# A minibinder against a HicB-like antitoxin domain from Streptosporangium

The starting design is a largely helical minibinder of 87 residues that lays a short strand along a strand of its target, a HicB-like antitoxin domain-containing protein from Streptosporangium. All structures and binding outcomes described here are computer predictions, not measurements.

Target sequence: MTGTPLQLTMRAIRKADYWIALPVDAPIAGGVSGDTLPELYEEVEAAKHFILDAPSEAEIVVTYLYEVAGVSPTVLDTYRELRTQRDQVAARLGETAREAVAALRAAGVSVRDSAALLELSKSRIDQLSA

Starting design: MEELLEAIEEVFKEGEVVSLKEFGEKLKKKGVSEEDIEKAKELVKKFLGKMFPSFKKVVERKGLAIVPSKENGEKLRKFVEELLKNN

Binder Gly63, Ala65 and Val67 form main-chain hydrogen bonds with target Ser33, Gly31 and Ala29, respectively. Binder Phe52 and Phe55 cover target residues 28 to 31, binder Lys57 and Val58 meet target Phe50 on a helix, and binder Arg61 pairs with target Glu43. A second patch brings binder Glu16, Val17, Ser19 and Glu22 against target Lys15, Tyr18, Ile20 and Leu22.

Each step mutates the parent, the best design so far, and is compared with it. The parent changes only when mutations are explicitly carried forward.

Step 1. Binder Lys62 to Tyr is combined with Ala65 to Glu. The lysine grazes target Glu43, while the alanine sits against target Ile20, Gly31 and Val32. Predicted affinity is far lower, and the binder can no longer be placed reliably. A charge forced into the alanine's tight, nonpolar site is a plausible cause, although the two mutations are not separated.

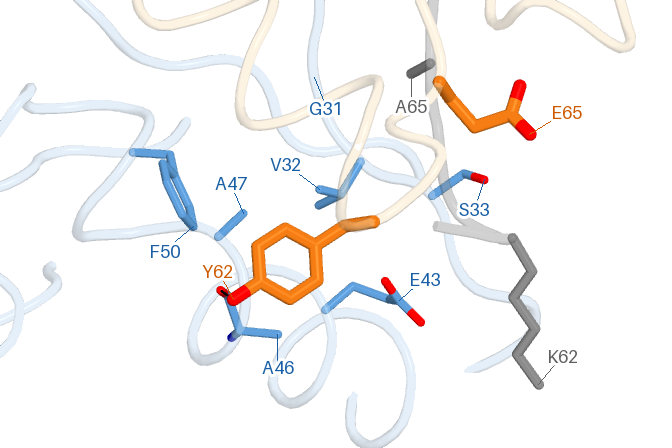
Binder Ala65 to Glu and Lys62 to Tyr, with old side chains in gray, new ones in orange and target residues, including Gly31, Val32 and Glu43, in blue. In every panel, a dashed line is a polar contact in that particular model; only those that persist from model to model count as bonds in the text.

Step 2. Binder Gly63 to His adds a side chain to a loop residue that holds target Ser33 through its backbone alone. Predicted affinity is essentially unchanged. The histidine keeps those bonds and adds hydrogen bonds to target Glu39 and Glu43. Losses elsewhere, including the bond from binder Ser54 to the backbone of target Phe50, may offset the gain.

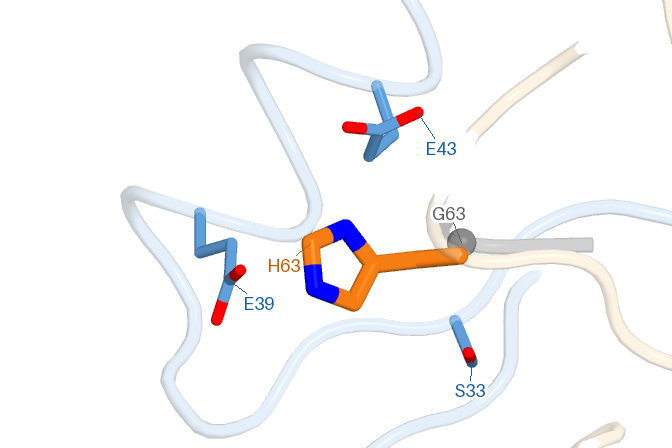
Binder Gly63 to His, with target Ser33, Glu39 and Glu43.

Step 3. Binder Phe52 to Tyr comes with Gly63 to Asn. The phenylalanine rests on target Ile28 and Ala29, and the glycine bonds to target Ser33. The calculation favors the pair, and both are carried forward. Tyr52 now lies against target Pro27 and Ala29, while Asn63 retains the backbone bonds, leans on Ser33 and hydrogen-bonds to target Glu43. An amide is a suitable donor for that carboxylate, but this step alone cannot divide the credit.

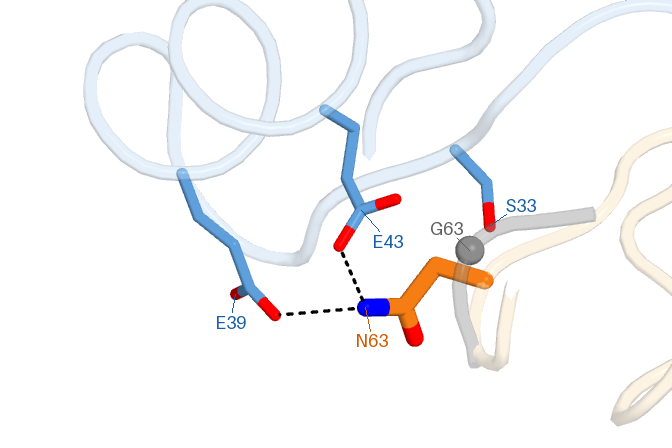
Binder Gly63 to Asn, with target Ser33, Glu39 and Glu43.

Step 4. Binder Val67 to Ser puts a small polar group in place of one touching target Leu22 and Ala29. The calculation shows no real preference. The main-chain bond to Ala29 survives while the Leu22 contact disappears, suggesting that the backbone matters more here than the valine's methyl groups.

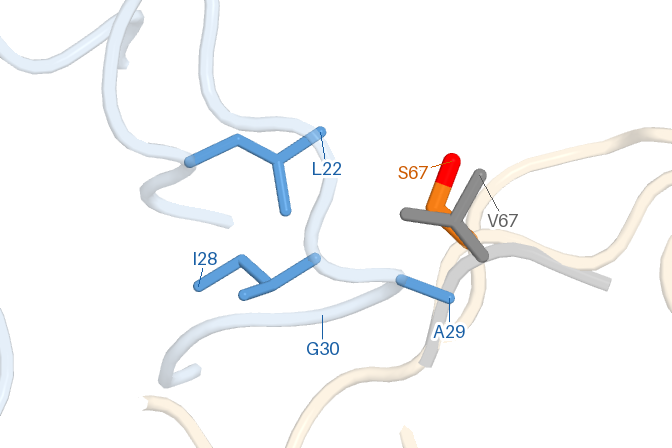
Binder Val67 to Ser, with target Leu22, Ile28, Ala29 and Gly30.

Step 5. Binder Lys45 to Arg alters a position in the third helix that has no lasting contact with the target. The mutation is predicted to stabilize the complex and is carried forward. The arginine makes no steady contact either, but binder Tyr52 and Ser54 gain hydrogen bonds to the backbones of target Ala29 and Phe50, respectively. The benefit may therefore be indirect, through the seating of these residues.

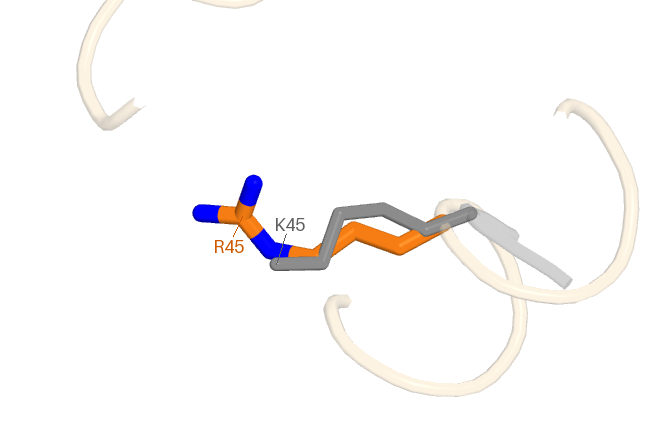
Binder Lys45 to Arg, with no target residue near enough to draw.

Step 6. Binder Leu64 to Ile changes a strand residue that only brushes target Gly31 and Ser33. Predicted affinity is lower. The isoleucine adds a faint contact with target Val32, but binder Tyr52 loses target Pro27 and its bond to Ala29, and a salt bridge from binder Glu22 to target Lys15 opens. Branching closer to the backbone may shift how the binder sits.

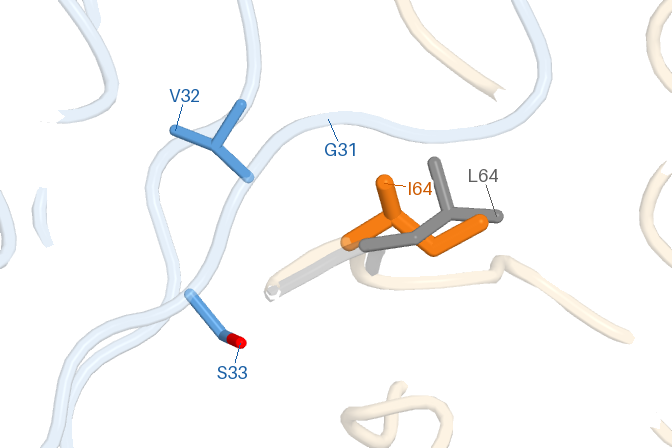
Binder Leu64 to Ile, with target Gly31, Val32 and Ser33.

Step 7. Binder Leu64 to Met places an unbranched chain at the same lightly touching position. This is strongly disfavored by the calculation. The methionine skims the target strand, and binder Asn63 no longer nestles against target Ser33. So small a change in contacts does not explain so large a loss; the leucine may support the binder's own fold.

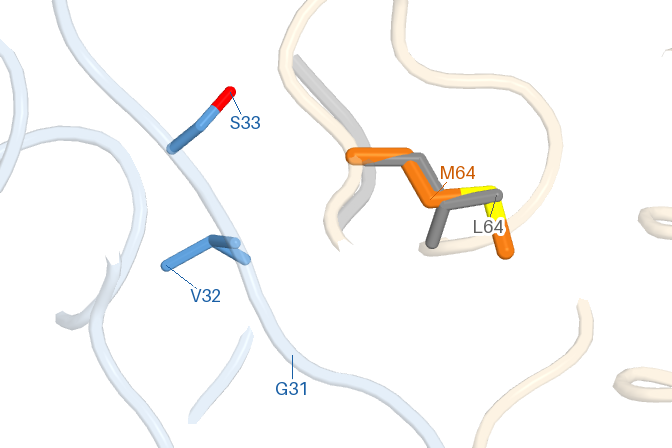
Binder Leu64 to Met, with target Gly31, Val32 and Ser33.

Step 8. Binder Val58 to Gln accompanies Ala65 to Leu. The valine lies against target Ala47 and Phe50, and the alanine against target Ile20, Gly31 and Val32. The pair is predicted to destabilize the complex severely, and no dependable bound arrangement emerges. Leucine may be too bulky for the paired strands, and glutamine too polar for the helix surface; either or both could be responsible.

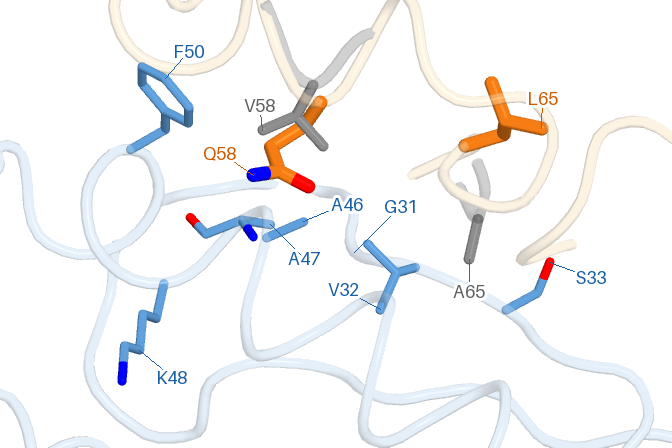
Binder Ala65 to Leu and Val58 to Gln, laid onto the earlier design's pose, with target residues including Gly31, Val32, Ala47 and Phe50.

Step 9. Binder Asn72 to Leu replaces a residue of the fifth helix that just reaches target Ala29. Predicted affinity is higher, and the mutation is carried forward. The leucine touches Ala29 just as lightly, so contacts do not account for the gain. Its greater helix propensity may steady this part of the binder.

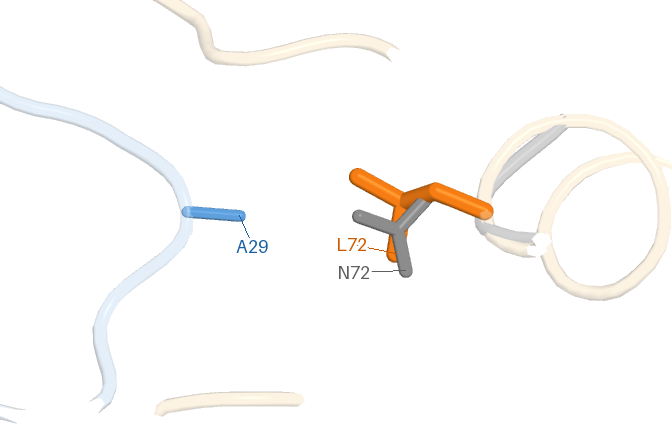
Binder Asn72 to Leu, with target Ala29.

Step 10. Binder Lys29 to Glu reverses a charge in the second helix, at a position with no persistent target contact. It is expected neither to help nor to hurt. The glutamate also finds no partner on the target, which probably explains the indifference.

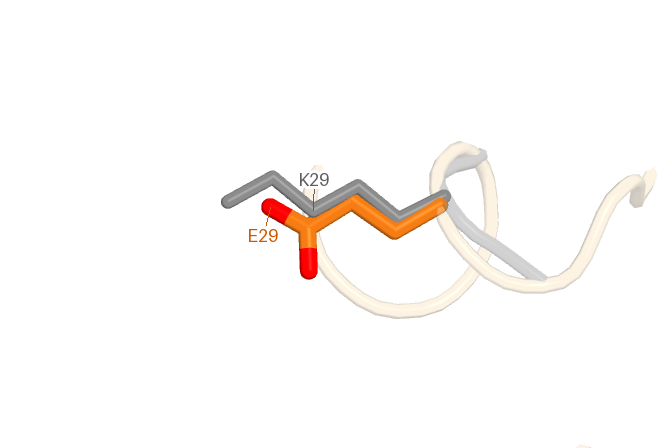
Binder Lys29 to Glu, with no target residue near enough to draw.

Step 11. Binder Leu64 to Ile returns, now with Lys70 to Glu. The leucine lightly meets target Gly31 and Ser33, and the lysine has no regular target partner. Predicted affinity stays about level. Ile64 grazes the target strand, Glu70 remains unengaged, and binder Asn63 loses a hydrogen bond to Ser33. The penalty of step 6 is absent, but either Glu70 or the parent's newer Leu72 could account for that.

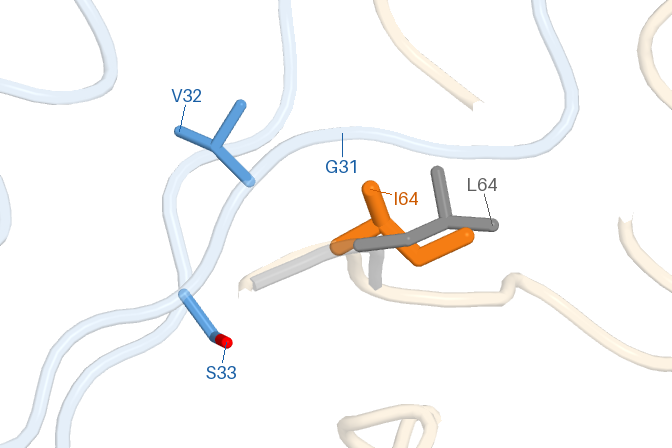
Binder Leu64 to Ile, beside target Gly31, Val32 and Ser33.

Step 12. Binder Asn63 to Tyr exchanges the amide that touches target Ser33 and bonds to Glu43 for an aromatic ring. The mutation is expected to hurt greatly. Tyrosine keeps the backbone bonds and touches both residues, but the bond to Glu43 is gone, as is that from binder Ser54 to target Phe50. The ring probably adds bulk without placing a donor where the carboxylate can use it.

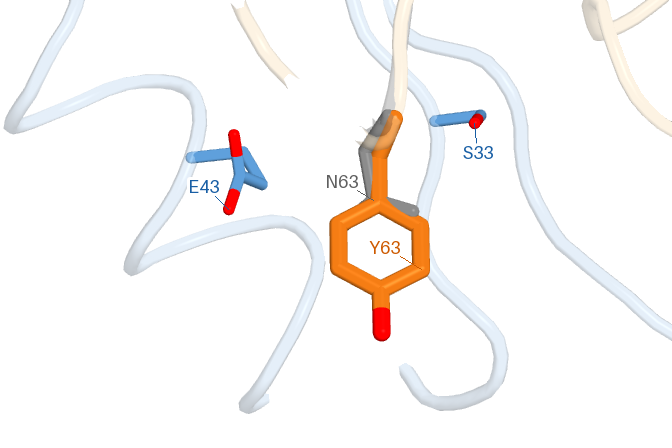
Binder Asn63 to Tyr, with target Ser33 and Glu43.

Step 13. Binder Glu16 to Asn puts a shorter, neutral side chain at a loop position that forms a salt bridge with target Lys15. The calculation disfavors it. The asparagine has no steady target contact, and binder Ser54 again loses its bond to target Phe50. The charge pair appears to help anchor this patch.

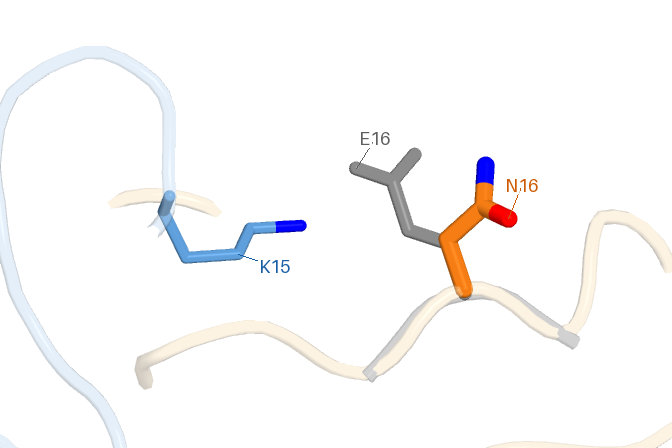
Binder Glu16 to Asn, with target Lys15.

Step 14. Binder Ser54 to Arg lengthens a residue of the fourth helix that bonds to the backbone of target Phe50 and touches Asp53. The predicted stability of the complex is about the same. Arginine stays against Asp53 and bonds to the backbone of target Ile51 instead. Binder Phe55 trades target Gly30 and Gly31 for Ala26 and Pro27, and binder Val58 leaves target Ala47, so gains and losses seem to cancel.

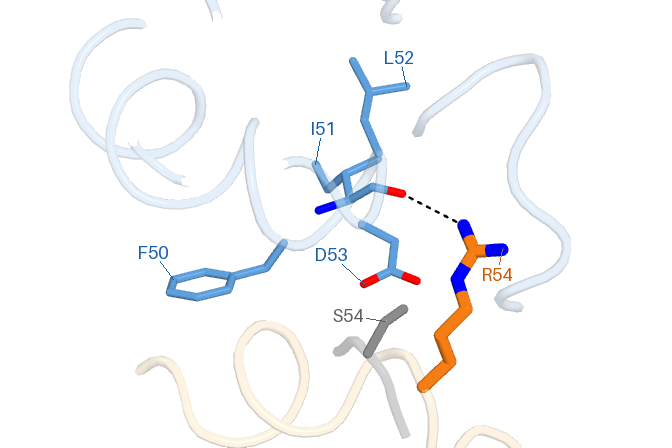
Binder Ser54 to Arg, with target Phe50, Ile51, Leu52 and Asp53.

Step 15. Binder Lys57 to Val changes a helical residue lying against target Phe50. The result is lower predicted affinity. Valine still touches the ring, so the contacts offer no clear explanation. Lysine's long methylene chain may cover the ring better, and valine is generally less suited to a helix.

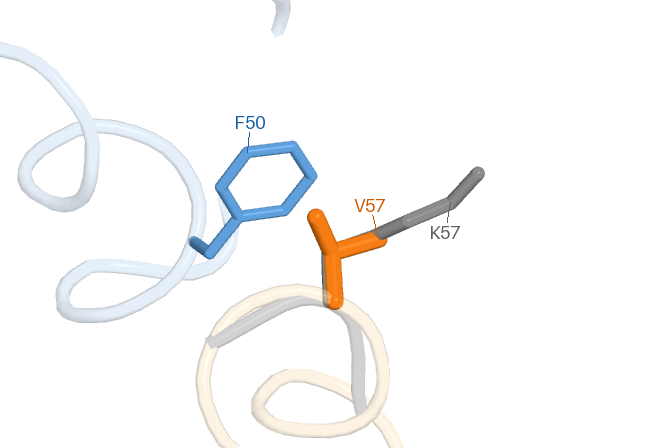
Binder Lys57 to Val, with target Phe50.

Step 16. Binder Glu22 to Ile is paired with Ser54 to Ile. The glutamate forms a salt bridge with target Lys15 and a hydrogen bond with Tyr18, while the serine bonds to the backbone of target Phe50. Together the mutations are predicted to destabilize the complex. The isoleucines still touch target Tyr18 and Asp53, respectively, but those polar links vanish, along with hydrogen bonds from binder Ser19 and Tyr52. Nonpolar contact seems a poor substitute, although neither mutation can be blamed alone.

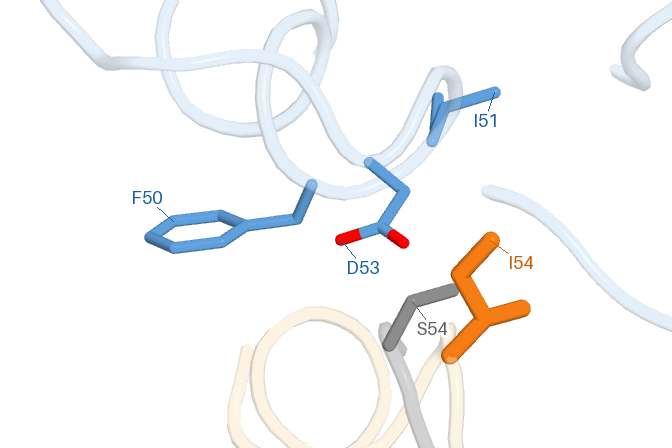
Binder Ser54 to Ile, with target Phe50, Ile51 and Asp53.

Step 17. Binder Asn63 to Gly restores the starting residue where the amide engages target Ser33 and Glu43. The reversion is expected to hurt. The backbone bonds to Ser33 persist and binder Arg61 gains contact with target Ala46, but the amide's interactions are lost. With Tyr52 held constant, this indicates that the asparagine from step 3 contributes in its own right, probably through Glu43.

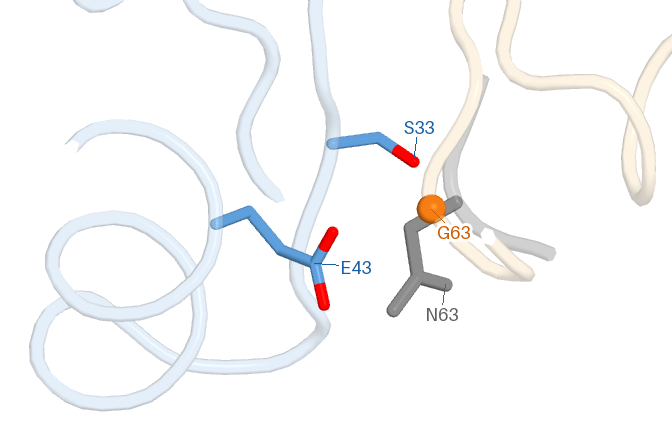
Binder Asn63 to Gly, with target Ser33 and Glu43.

Step 18. Binder Glu16 to Tyr and Val67 to Tyr are made together. The glutamate pairs with target Lys15, and the valine touches target Leu22 and bonds to the Ala29 backbone. Predicted affinity is much lower, and the binder's position becomes uncertain. Loss of the charge pair and crowding near Leu22 are both plausible causes, in unknown proportion.

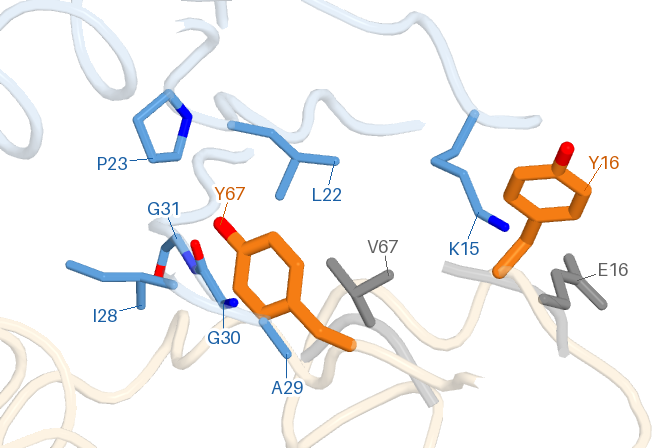
Binder Val67 to Tyr and Glu16 to Tyr, with target residues including Lys15, Leu22 and Ala29.

Step 19. Binder Val18 to Ile enlarges a loop residue in glancing contact with target Lys15, Tyr18 and Ile20. The calculation finds little difference. The isoleucine remains just as peripheral, which may be why it adds nothing, and binder Glu22 loses its salt bridge to Lys15 without evident cost.

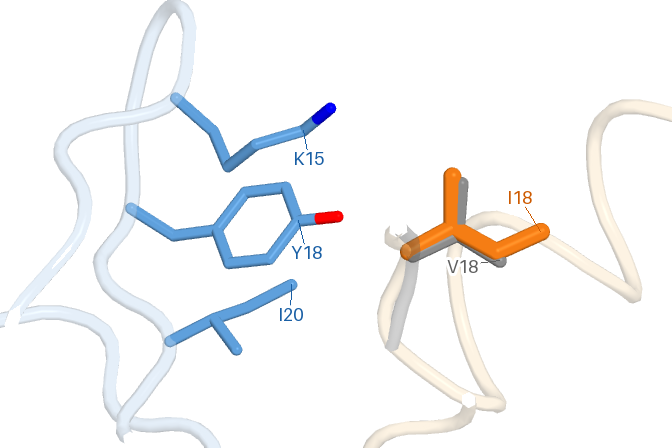
Binder Val18 to Ile, with target Lys15, Tyr18 and Ile20.

The best design is the parent established in step 9, carrying Lys45 to Arg, Phe52 to Tyr, Gly63 to Asn and Asn72 to Leu. Its predicted affinity is far higher than that of the starting design, and its interface is modelled with confidence.

Final design: MEELLEAIEEVFKEGEVVSLKEFGEKLKKKGVSEEDIEKAKELVRKFLGKMYPSFKKVVERKNLAIVPSKELGEKLRKFVEELLKNN

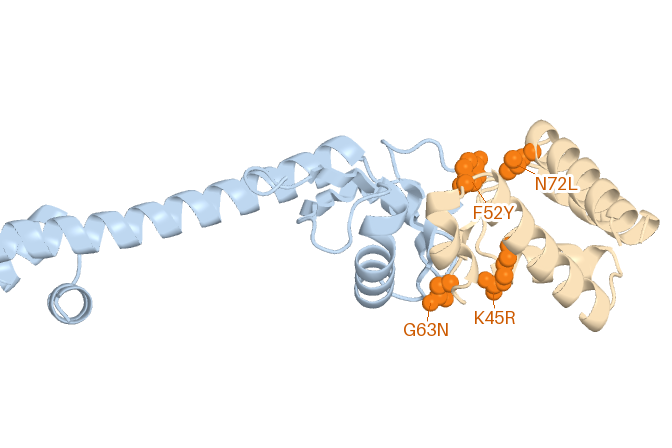
The whole final complex, with the target in pale blue, the binder in pale orange and side chains that differ from the start as orange spheres.

Against this target, the predictions favor a binder whose residues 63, 65 and 67 pair their backbones with target Ser33, Gly31 and Ala29. Position 63 does best with a compact donor for target Glu43: asparagine is preferred to glycine and strongly to tyrosine, while histidine offers no gain over glycine. Alanine at 65 and valine or serine at 67 fit. Larger residues at either appear risky, though they are seen only alongside other mutations.

Around this strand, the favored binder keeps aromatic residues at 52 and 55 over the target loop, Lys57 and Val58 against target Phe50, and a donor such as serine or arginine at 54. Its second patch holds target Lys15 and Tyr18 with Glu16, Ser19 and Glu22. The calculations also favor binder Arg45, Leu64 and Leu72, which make little or no target contact and may act through the fold. They argue against removing the charge at 16, placing valine at 57 or methionine at 64, and making 22 and 54 nonpolar together.